Editing a minibinder against a nematode palmitoyl-protein hydrolase

The target is a palmitoyl-protein hydrolase from the Strongyloidoidea nematodes, possibly one domain of the full protein. The binding site is a beta strand with its neighbouring loops and helices.

Target sequence: MKAVTSIPPLIIPALTHHTATVIFLHGRGDTAYGWIDSLKNEVRLPHVKYILPTAIRRPYSFYGGELMTAWYDVHNNSGKRMEDDVSVEEGRQYIYQLIEEERKIGIPYNRIVLGGFSMGGCLSLYTTLSAPFKLAGAITMSCYLLQKHLFPKICTHNNETPIWLGTGDHDKIIDISLVKESIDIINKCNNELIFQIYKGLDHSVTRQELDDCKDFLERIIP

Starting sequence of the 89-residue minibinder: MKEGVEILSEEEFTEGNFDIIRQELQVKRKKSGKWYYYTLTASYDRKTGKLTVIVEQPDGGEILYSKKLKSPEEIQKALDDLLDFISNL

Folding the sequences together gives this model.
């Protein structure tokens, strides 16, 4: 398998009988260690296992080749982000590998949730909507839809899959207009969407947003 | 009427293919025990079965909720489900 991660995933085990799994992807330049405490302390459900991988460090083209953790590369085309299709697909295939490992231990597809923040949210959202099997849902934060031109056609198995997306209206990294454009496209192919806008929030996540995310998880993987 | 929800005003009308419900309401948030004011606009598209709900929150935030329904009889349950979600905020 082509290397997409730098260390073995961090695991938050289920406290009771394991019946559902969350796979959560950190943002660009971060690691699983940046998120493990938030998930463990603020989002934890007893029957749920959480898998937190860490992306490889790679030359990031948008920042002139600076080495940083990234799930996929992004090119700079006259100031416009141009996600690298090949590395996006490699990232999606890595998520499929994690999903199949959970399948092998008895967790059905419709008990697996994908999620993430920023770059990790983008990959999780795209992977959820484009997957050839029905997932339990998505918990995505401060992100937009990748490969927009493939939608609605590529969304064949997750039209009824619950999607939660939270974003701040003061985000200077991912402008809310990009997120709203993505919401419009998602609404053409997905039939159970919650989009929450947090007034005054920048490119970050508050405890309130984590609480809201937990409430959503409780509803979709009881 | 749903416990912890008080509808202060309601307007229902049809515009084109859409059945529209506009409400001013208060919801008691379970975590705080306090009542919060919301405005809600629900639009049901009879052509596609898609319900879209926009909720304006007391702090200026917003929730957009979207769900495809099998029939218009499901509108009230979908609204109740959304209000349950809001009550846990």
């Amino acid at each position: 398998m082509k290397a997409v991660t730098s260390i073995p995933p961090l695991i938050i085990p289920a406290l009771t009988h394991h019946t559902a799994t969350v796979i959560f992807l950190h943002g660009r330049g971060d690691t699983a260690y940046g998120w493990i405490d938030s998930l463990k302390n603020e989002v934890r459900l007893p029957h749920v296992k959480y898998i937190l991988p860490t992306a490889i460090r790679r030359p990031y083209s948008f920042y002139g080749g600076e080495l940083m953790t990234a799930w996929y590369d992004v090119h700079n085309n006259s100031g416009k982000r141009m996600e690298d299709d090949v590395s996006v697909e490699e990232g999606r295939q890595y998520i499929y590998q994690l999903i199949e490992e959970e399948r092998k231990i008895g967790i059905p597809y419709n008990r697996i949730v994908l999620g993430g923040f920023s770059m990790g949210g983008c990959l999780s959202l795209y992977t959820t909507l484009s997957a050839p099997f029905k997932l339990a849902g998505a918990i995505t934060m401060s992100c937009y839809l990748l490969q927009k031109h493939l939608f609605p056609k590529i969304c064949t198995h997750n039209n009824e899959t619950p999607i939660w997306l939270g974003t701040g209206d003061h985000d200077k990294i991912i402008d809310i207009s990009l997120v709203k454009e993505s919401i419009d496209i998602i609404n053409k192919c997905n039939n159970e969407l919650i989009f929450q806008i947090y007034k005054g929030l920048d490119h970050s996540v508050t405890r309130q947003e984590l609480d809201d995310c937990k409430d959503f998880l409780e509803r979709i993987i009881p | 009427m749903k416990e912890g929800v008080e509808i202060l005003s309601e307007e229902e009308f049809t515009e084109g293919n859409f059945d529209i419900i506009r409400q001013e309401l208060q919801v008691k948030r379970k975590k705080s025990g306090k009542w919060y004011y919301y405005t809600l606009t629900a639009s049901y598209d009879r052509k596609t079965g898609k319900l879209t709900v926009i909720v304006e929150q007391p702090d200026g935030g917003e929730i957009l909720y979207s769900k495809k329904l099998k029939s218009p009889e499901e509108i009230q349950k979908a609204l109740d489900d959304l209000l349950d979600f809001i009550s846990n905020l």

The binder's fifth strand pairs with target residues L193 to I197, while its helix lies near target F216 and R219. Every edit is in the binder, and each variant is compared with the template, the best design so far. All structures and binding effects here are computed, not measured, and may be mistaken.

Q: What do K31Y, D81K and N88E do together?

A: Predicted binding is far weaker, and the variant has no reliable placement on the target. In the template, binder loop residue K31 forms a salt bridge with target D215, which tyrosine cannot replace. K81 may also repel target R219, and E88 target D215, but the three effects cannot be separated.

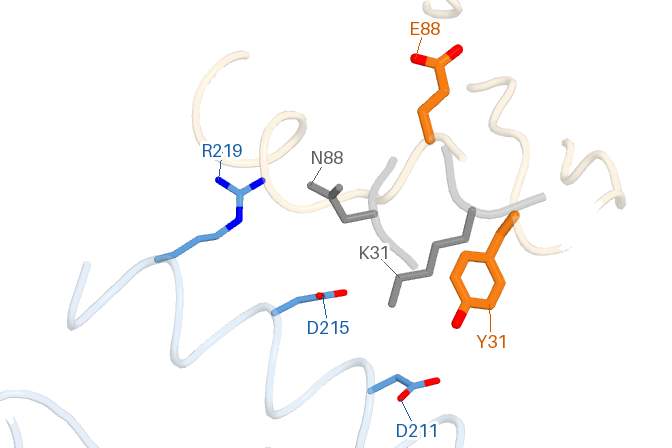
K31Y and N88E near target D211, D215 and R219, with the variant laid onto the earlier design's pose (old side chains gray, new ones orange, target residues blue). These views use one predicted model apiece and draw its polar contacts as dashes; the description keeps to bonds found in a majority of the models.

Q: How does K50F fare?

A: It scores far below the template, and its position on the target becomes uncertain. From the binder's fourth strand, K50 donates hydrogen bonds to the backbone of target N187 and N190. A greasy ring probably suits this polar spot poorly.

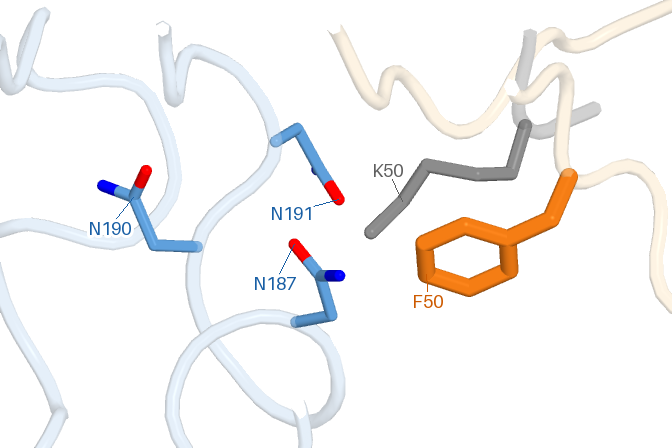
K50F with target N187, N190 and N191.

Q: What about I63L, in the pairing strand?

A: This edit is predicted to stabilize the complex, so it enters the template. Isoleucine rests against target Q196, while leucine, branching one carbon farther out, also reaches I194. That added hydrophobic contact may explain the gain. Nearby, binder F85 trades contact with target Q196 for D215.

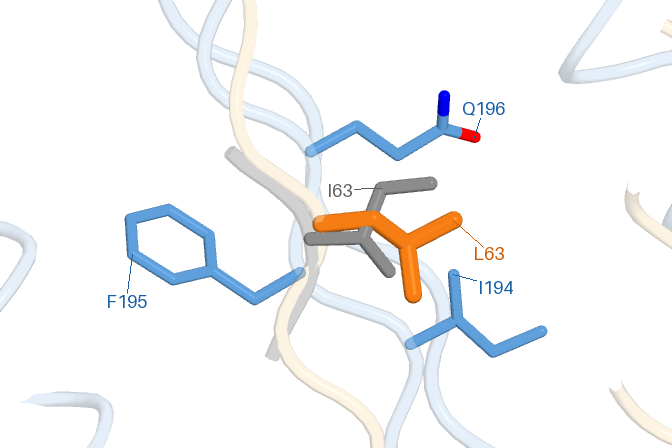
I63L with target I194, F195 and Q196.

Q: What happens with K50L?

A: Predicted binding is much weaker, with no dependable binding arrangement. The template's lysine hydrogen-bonds to the backbone of target N187. Leucine is smaller than phenylalanine but just as nonpolar, which suggests that polarity matters here more than bulk.

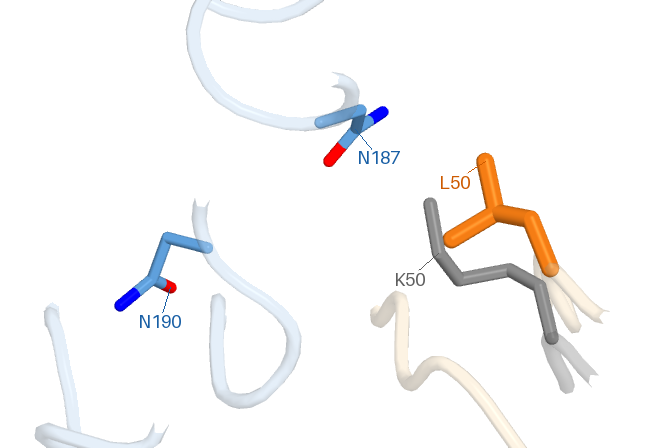
K50L with target N187 and N190.

Q: How do E62I, L63I and L64Q work as a set?

A: The variant scores above the template and replaces it. Binder positions 62 and 64 keep their backbone hydrogen bonds and packing with target I197 and F195, respectively. Position 63 reverts to isoleucine and gives up target I194. I62 is plausibly a better neighbour for hydrophobic I197 than glutamate is, but the contacts do not explain the gain, and no single edit can claim it.

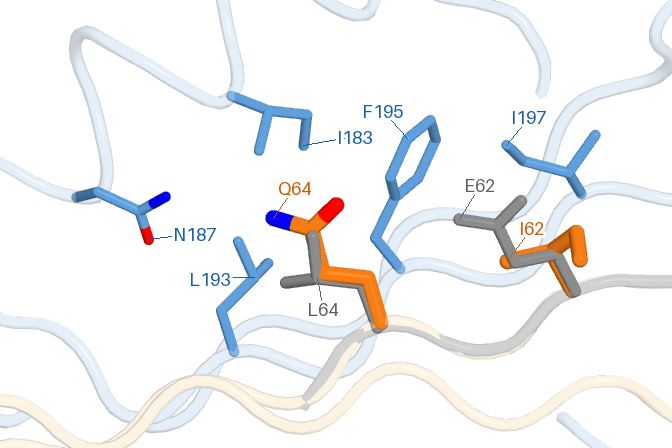
L64Q and E62I with target I183, N187, L193, F195 and I197.

Q: What comes of I62L, K68D and F85N?

A: They are predicted to destabilize the complex greatly, leaving no trustworthy docked structure. In the template, I62 lies against target I197, K68 against N190, and the helix residue F85 against I194, D215 and F216. Replacing that ring with a small amide is a likely cost, though the other edits may contribute.

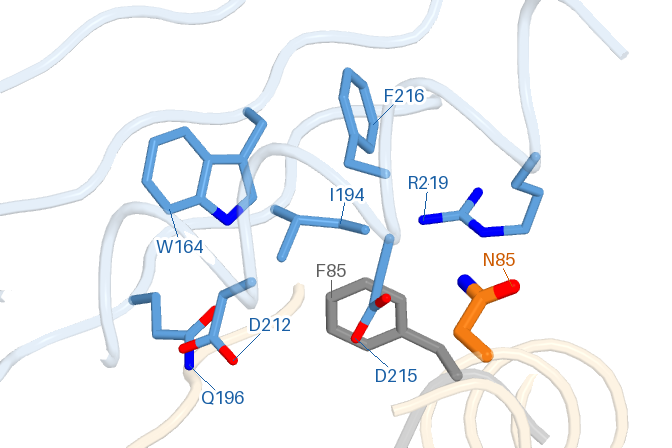
F85N with target W164, I194, D215, F216 and R219.

Q: And I63L, F85Y and N88E?

A: This variant scores below the template. L63 again reaches target I194, and E88, like the asparagine before it, only grazes D215. Y85 keeps the old ring's contacts, touches target R219, and hydrogen-bonds to W164, Q196 and the D212 backbone. Burying a hydroxyl may cost more than those bonds repay, or E88 may repel D215. More contacts need not mean a better design.

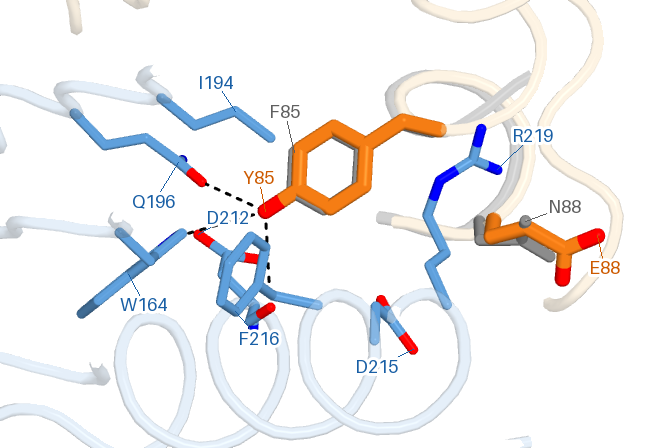
F85Y and N88E with target W164, Q196, D212, D215 and R219.

Q: What does I62V change?

A: Predicted binding is about the same, and the template keeps I62. Valine preserves both the backbone pairing and the packing with target I197. Both residues are beta-branched and suit a strand, and isoleucine's extra carbon seems dispensable.

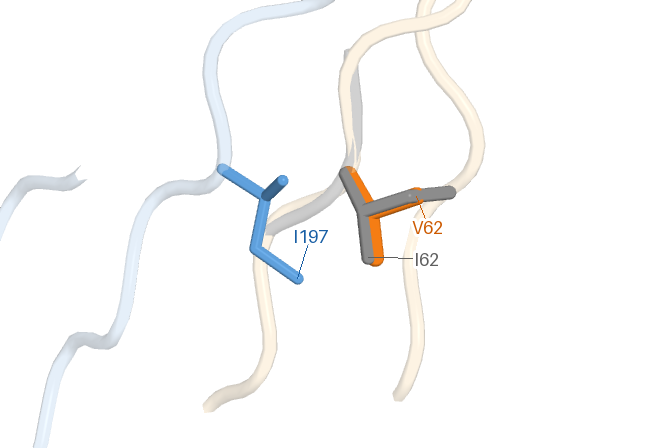
I62V with target I197.

Q: How does the complex respond to K31L, F85K and L89G?

A: Predicted binding falls sharply. L31 loses the salt bridge to target D215, and G89 loses leucine's contact with D212. K85 abandons target I194, D215 and F216 and brings its positive charge close to R219. Contacts shift elsewhere too, with binder Y65 losing target E192 and K67 gaining a salt bridge to it. All three edits remove an interaction, so each may share the blame.

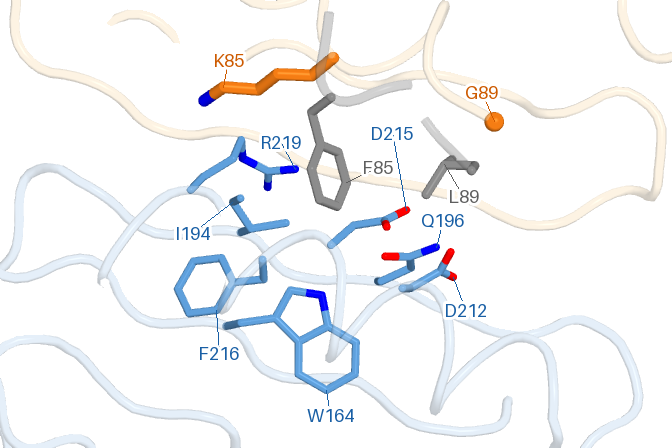
F85K and L89G with target I194, D212, D215, F216 and R219.

Q: Where do Q23E, I62Y and I63L leave the design?

A: The set is predicted to destabilize the complex. Binder position 23, in the second strand, makes no lasting target contact in either form. Y62 keeps its pairing with target I197 and also touches F195, while L63 adds I194. These contacts do not account for the decline.

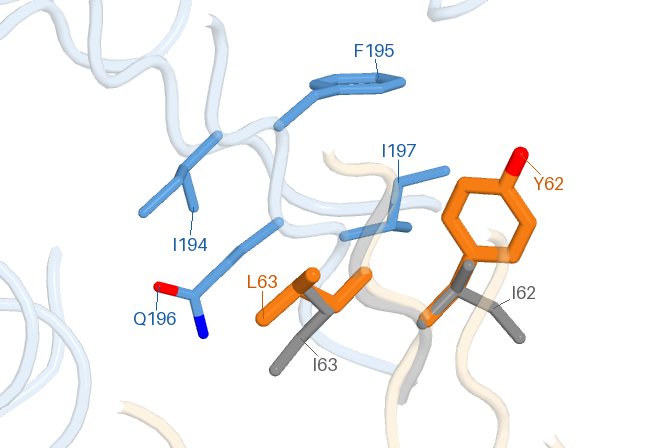
I62Y and I63L with target I194, F195, Q196 and I197.

Q: What is the effect of K31R, K50N and G61N?

A: Predicted binding is weaker. R31 retains the salt bridge with target D215, and position 50 swaps a glancing contact with N187 for one with N190. N61 meets target Y198 and hydrogen-bonds to the K199 backbone, where glycine only skims the surface. Losing glycine's backbone freedom could be a cost, but the contacts show no clear cause.

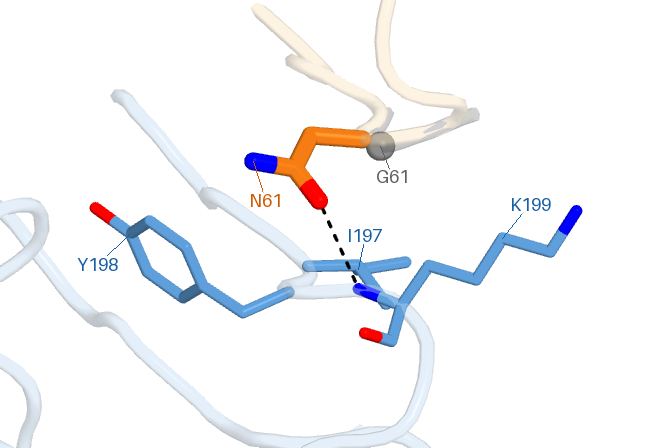
G61N with target I197, Y198 and K199.

Q: What about K31E, Q64E and S66D?

A: The variant scores far below the template and cannot be placed with confidence. E31 puts an acid where lysine pairs with target D215. The other acids land in the pairing strand, where Q64 lies against target F195 and S66 bonds to N187 and the L193 backbone. Charge repulsion and partly buried carboxylates are both plausible penalties.

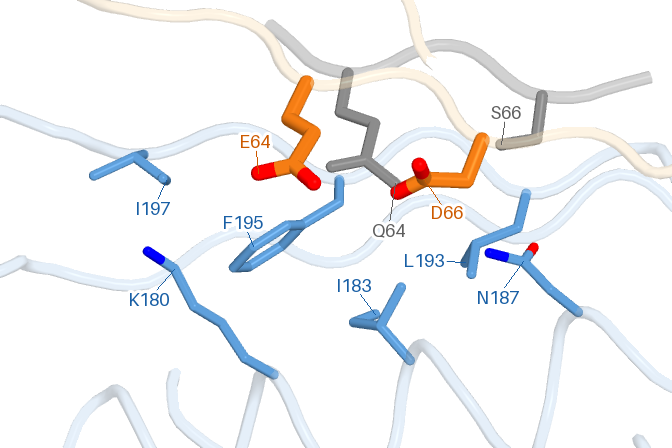
Q64E and S66D with target I183, N187, L193 and F195.

Q: How do G60S, Q64S and K68L fare?

A: They are predicted to destabilize the complex severely. S60 brushes target I197, Y198 and K199, S64 stays paired with F195, and position 68 moves from N190 to N191. Binder K50 and P58 gain hydrogen bonds, but Y65 loses target E192 and F85 loses D215. The interface may be settling differently, though the size of the drop is unexplained.

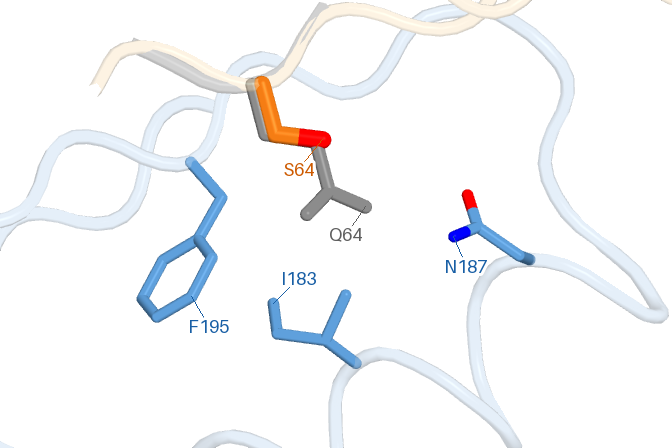
Q64S with target I183, N187 and F195.

Q: What does S66A do?

A: It scores level with the template, which keeps S66. Alanine loses the hydrogen bond to target N187, but holds the backbone bond to L193 and nestles against that residue. The hydroxyl appears optional, perhaps because the new packing compensates.

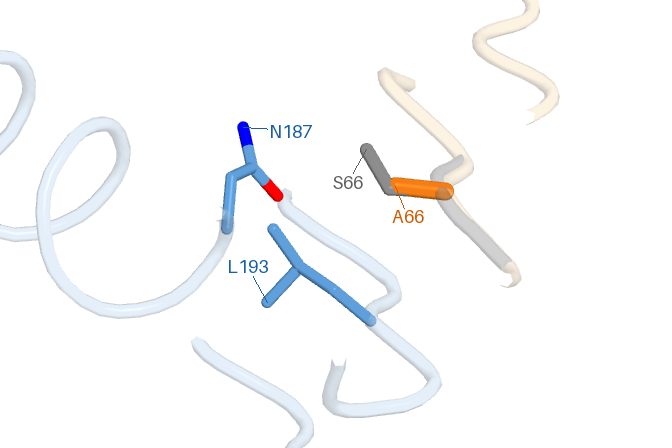
S66A with target N187 and L193.

Q: What happens with D81Y, in the binder's helix?

A: Predicted binding is stronger, and Y81 joins the template. Aspartate hardly reaches target R219, whereas tyrosine lies against it, and aromatic rings are good partners for arginine's flat, charged end. Binder D84 also gains a salt bridge and a backbone hydrogen bond with R219, and K67 a salt bridge with target E192. The ring may help by holding the arginine in place.

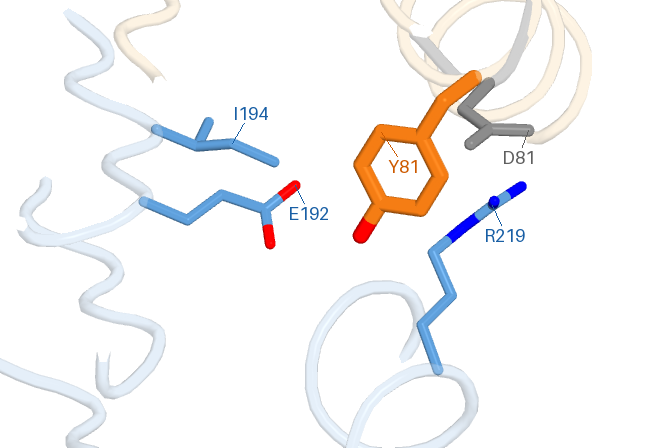
D81Y with target E192, I194 and R219.

Q: What do Q57H, G60W and L89K bring?

A: Predicted binding is essentially unchanged, so the template stands. H57 drops a faint contact with target Q196, W60 pairs with the K199 backbone, and K89 adds a salt bridge to D212. Among other shifts, binder K31 loses its bridge to target D215, and D84 its backbone bond to R219. Gains and losses may cancel.

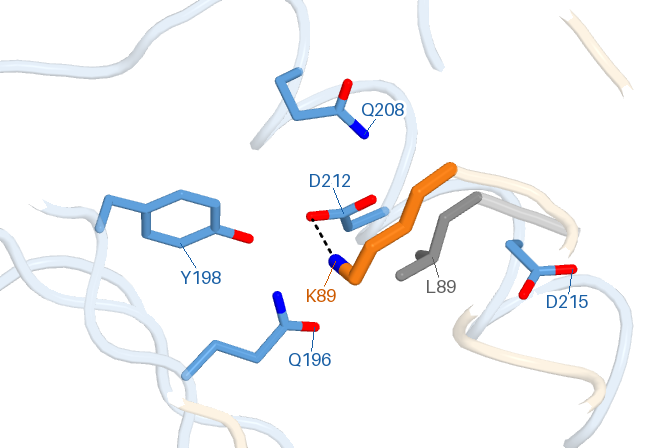
L89K with target Q196, Y198, Q208, D212 and D215.

Q: What about K50Q?

A: The variant scores about the same as the template and is not carried forward. Lysine hydrogen-bonds to target N190 and the N187 backbone, while glutamine only grazes both residues. Those bonds therefore seem expendable. Set beside phenylalanine and leucine, glutamine suggests that staying polar is what counts.

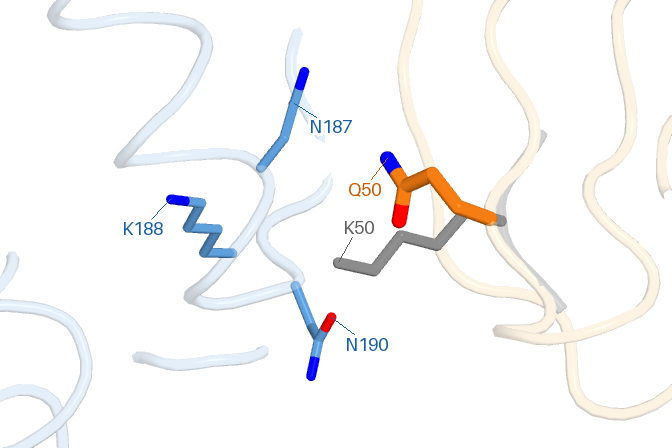
K50Q with target N187, K188 and N190.

Q: How does N88S turn out?

A: It leaves the predicted stability of the complex about where it is, and the template keeps N88. Near the end of the binder's helix, asparagine lightly touches target D215 and R219, and serine hydrogen-bonds to R219. That bond may do little more than replace one with water.

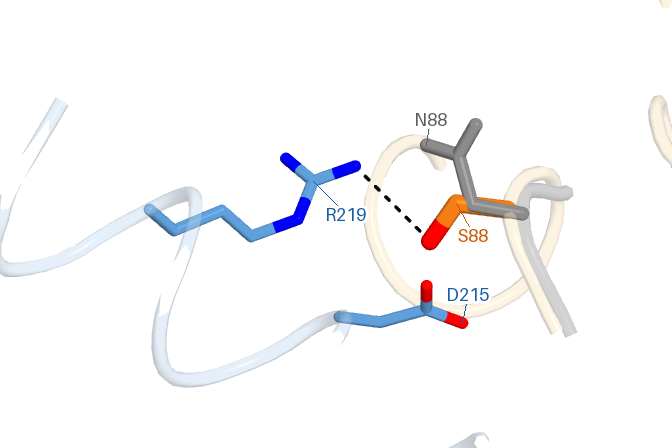
N88S with target D215 and R219.

The best design overall carries E62I, L64Q and D81Y, with position 63 back at isoleucine. It scores far above the starting design, and its interface is predicted with confidence.

Final sequence: MKEGVEILSEEEFTEGNFDIIRQELQVKRKKSGKWYYYTLTASYDRKTGKLTVIVEQPDGGIIQYSKKLKSPEEIQKALDYLLDFISNL

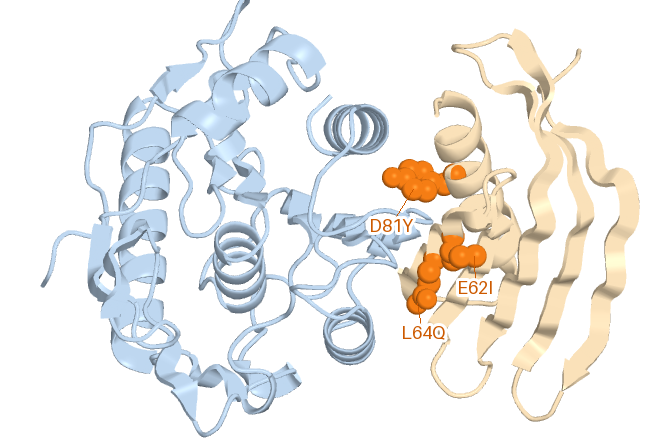
The whole final complex, with the target pale blue, the binder pale orange and the side chains that differ from the start as orange spheres.

Against this target, the predictions favor a paired strand backed by an aromatic helix face. Binder positions 62, 64 and 66 hold the backbones of target I197, F195 and L193. Isoleucine or valine suits 62, glutamine accompanies a gain at 64, and serine or alanine suits 66. Between them, an aliphatic residue at 63 meets target Q196, and Y65 meets I194 and E192.

On the helix, the predictions favor tyrosine at 81 against target R219, with D84 supplying the opposite charge. They also favor keeping F85 over target I194 and F216, since every variant replacing it scores lower, although always alongside other edits. At the edges, they favor a long polar side chain at 50 and probably a positive charge at 31, facing target D211 and D215.

The clearest thing to avoid is a hydrophobic residue at binder position 50. Combined edits also caution against acids at 31, 64 and 66, and against small polar or positive residues at 85. An extra hydrogen bond alone is no assurance of stronger predicted binding.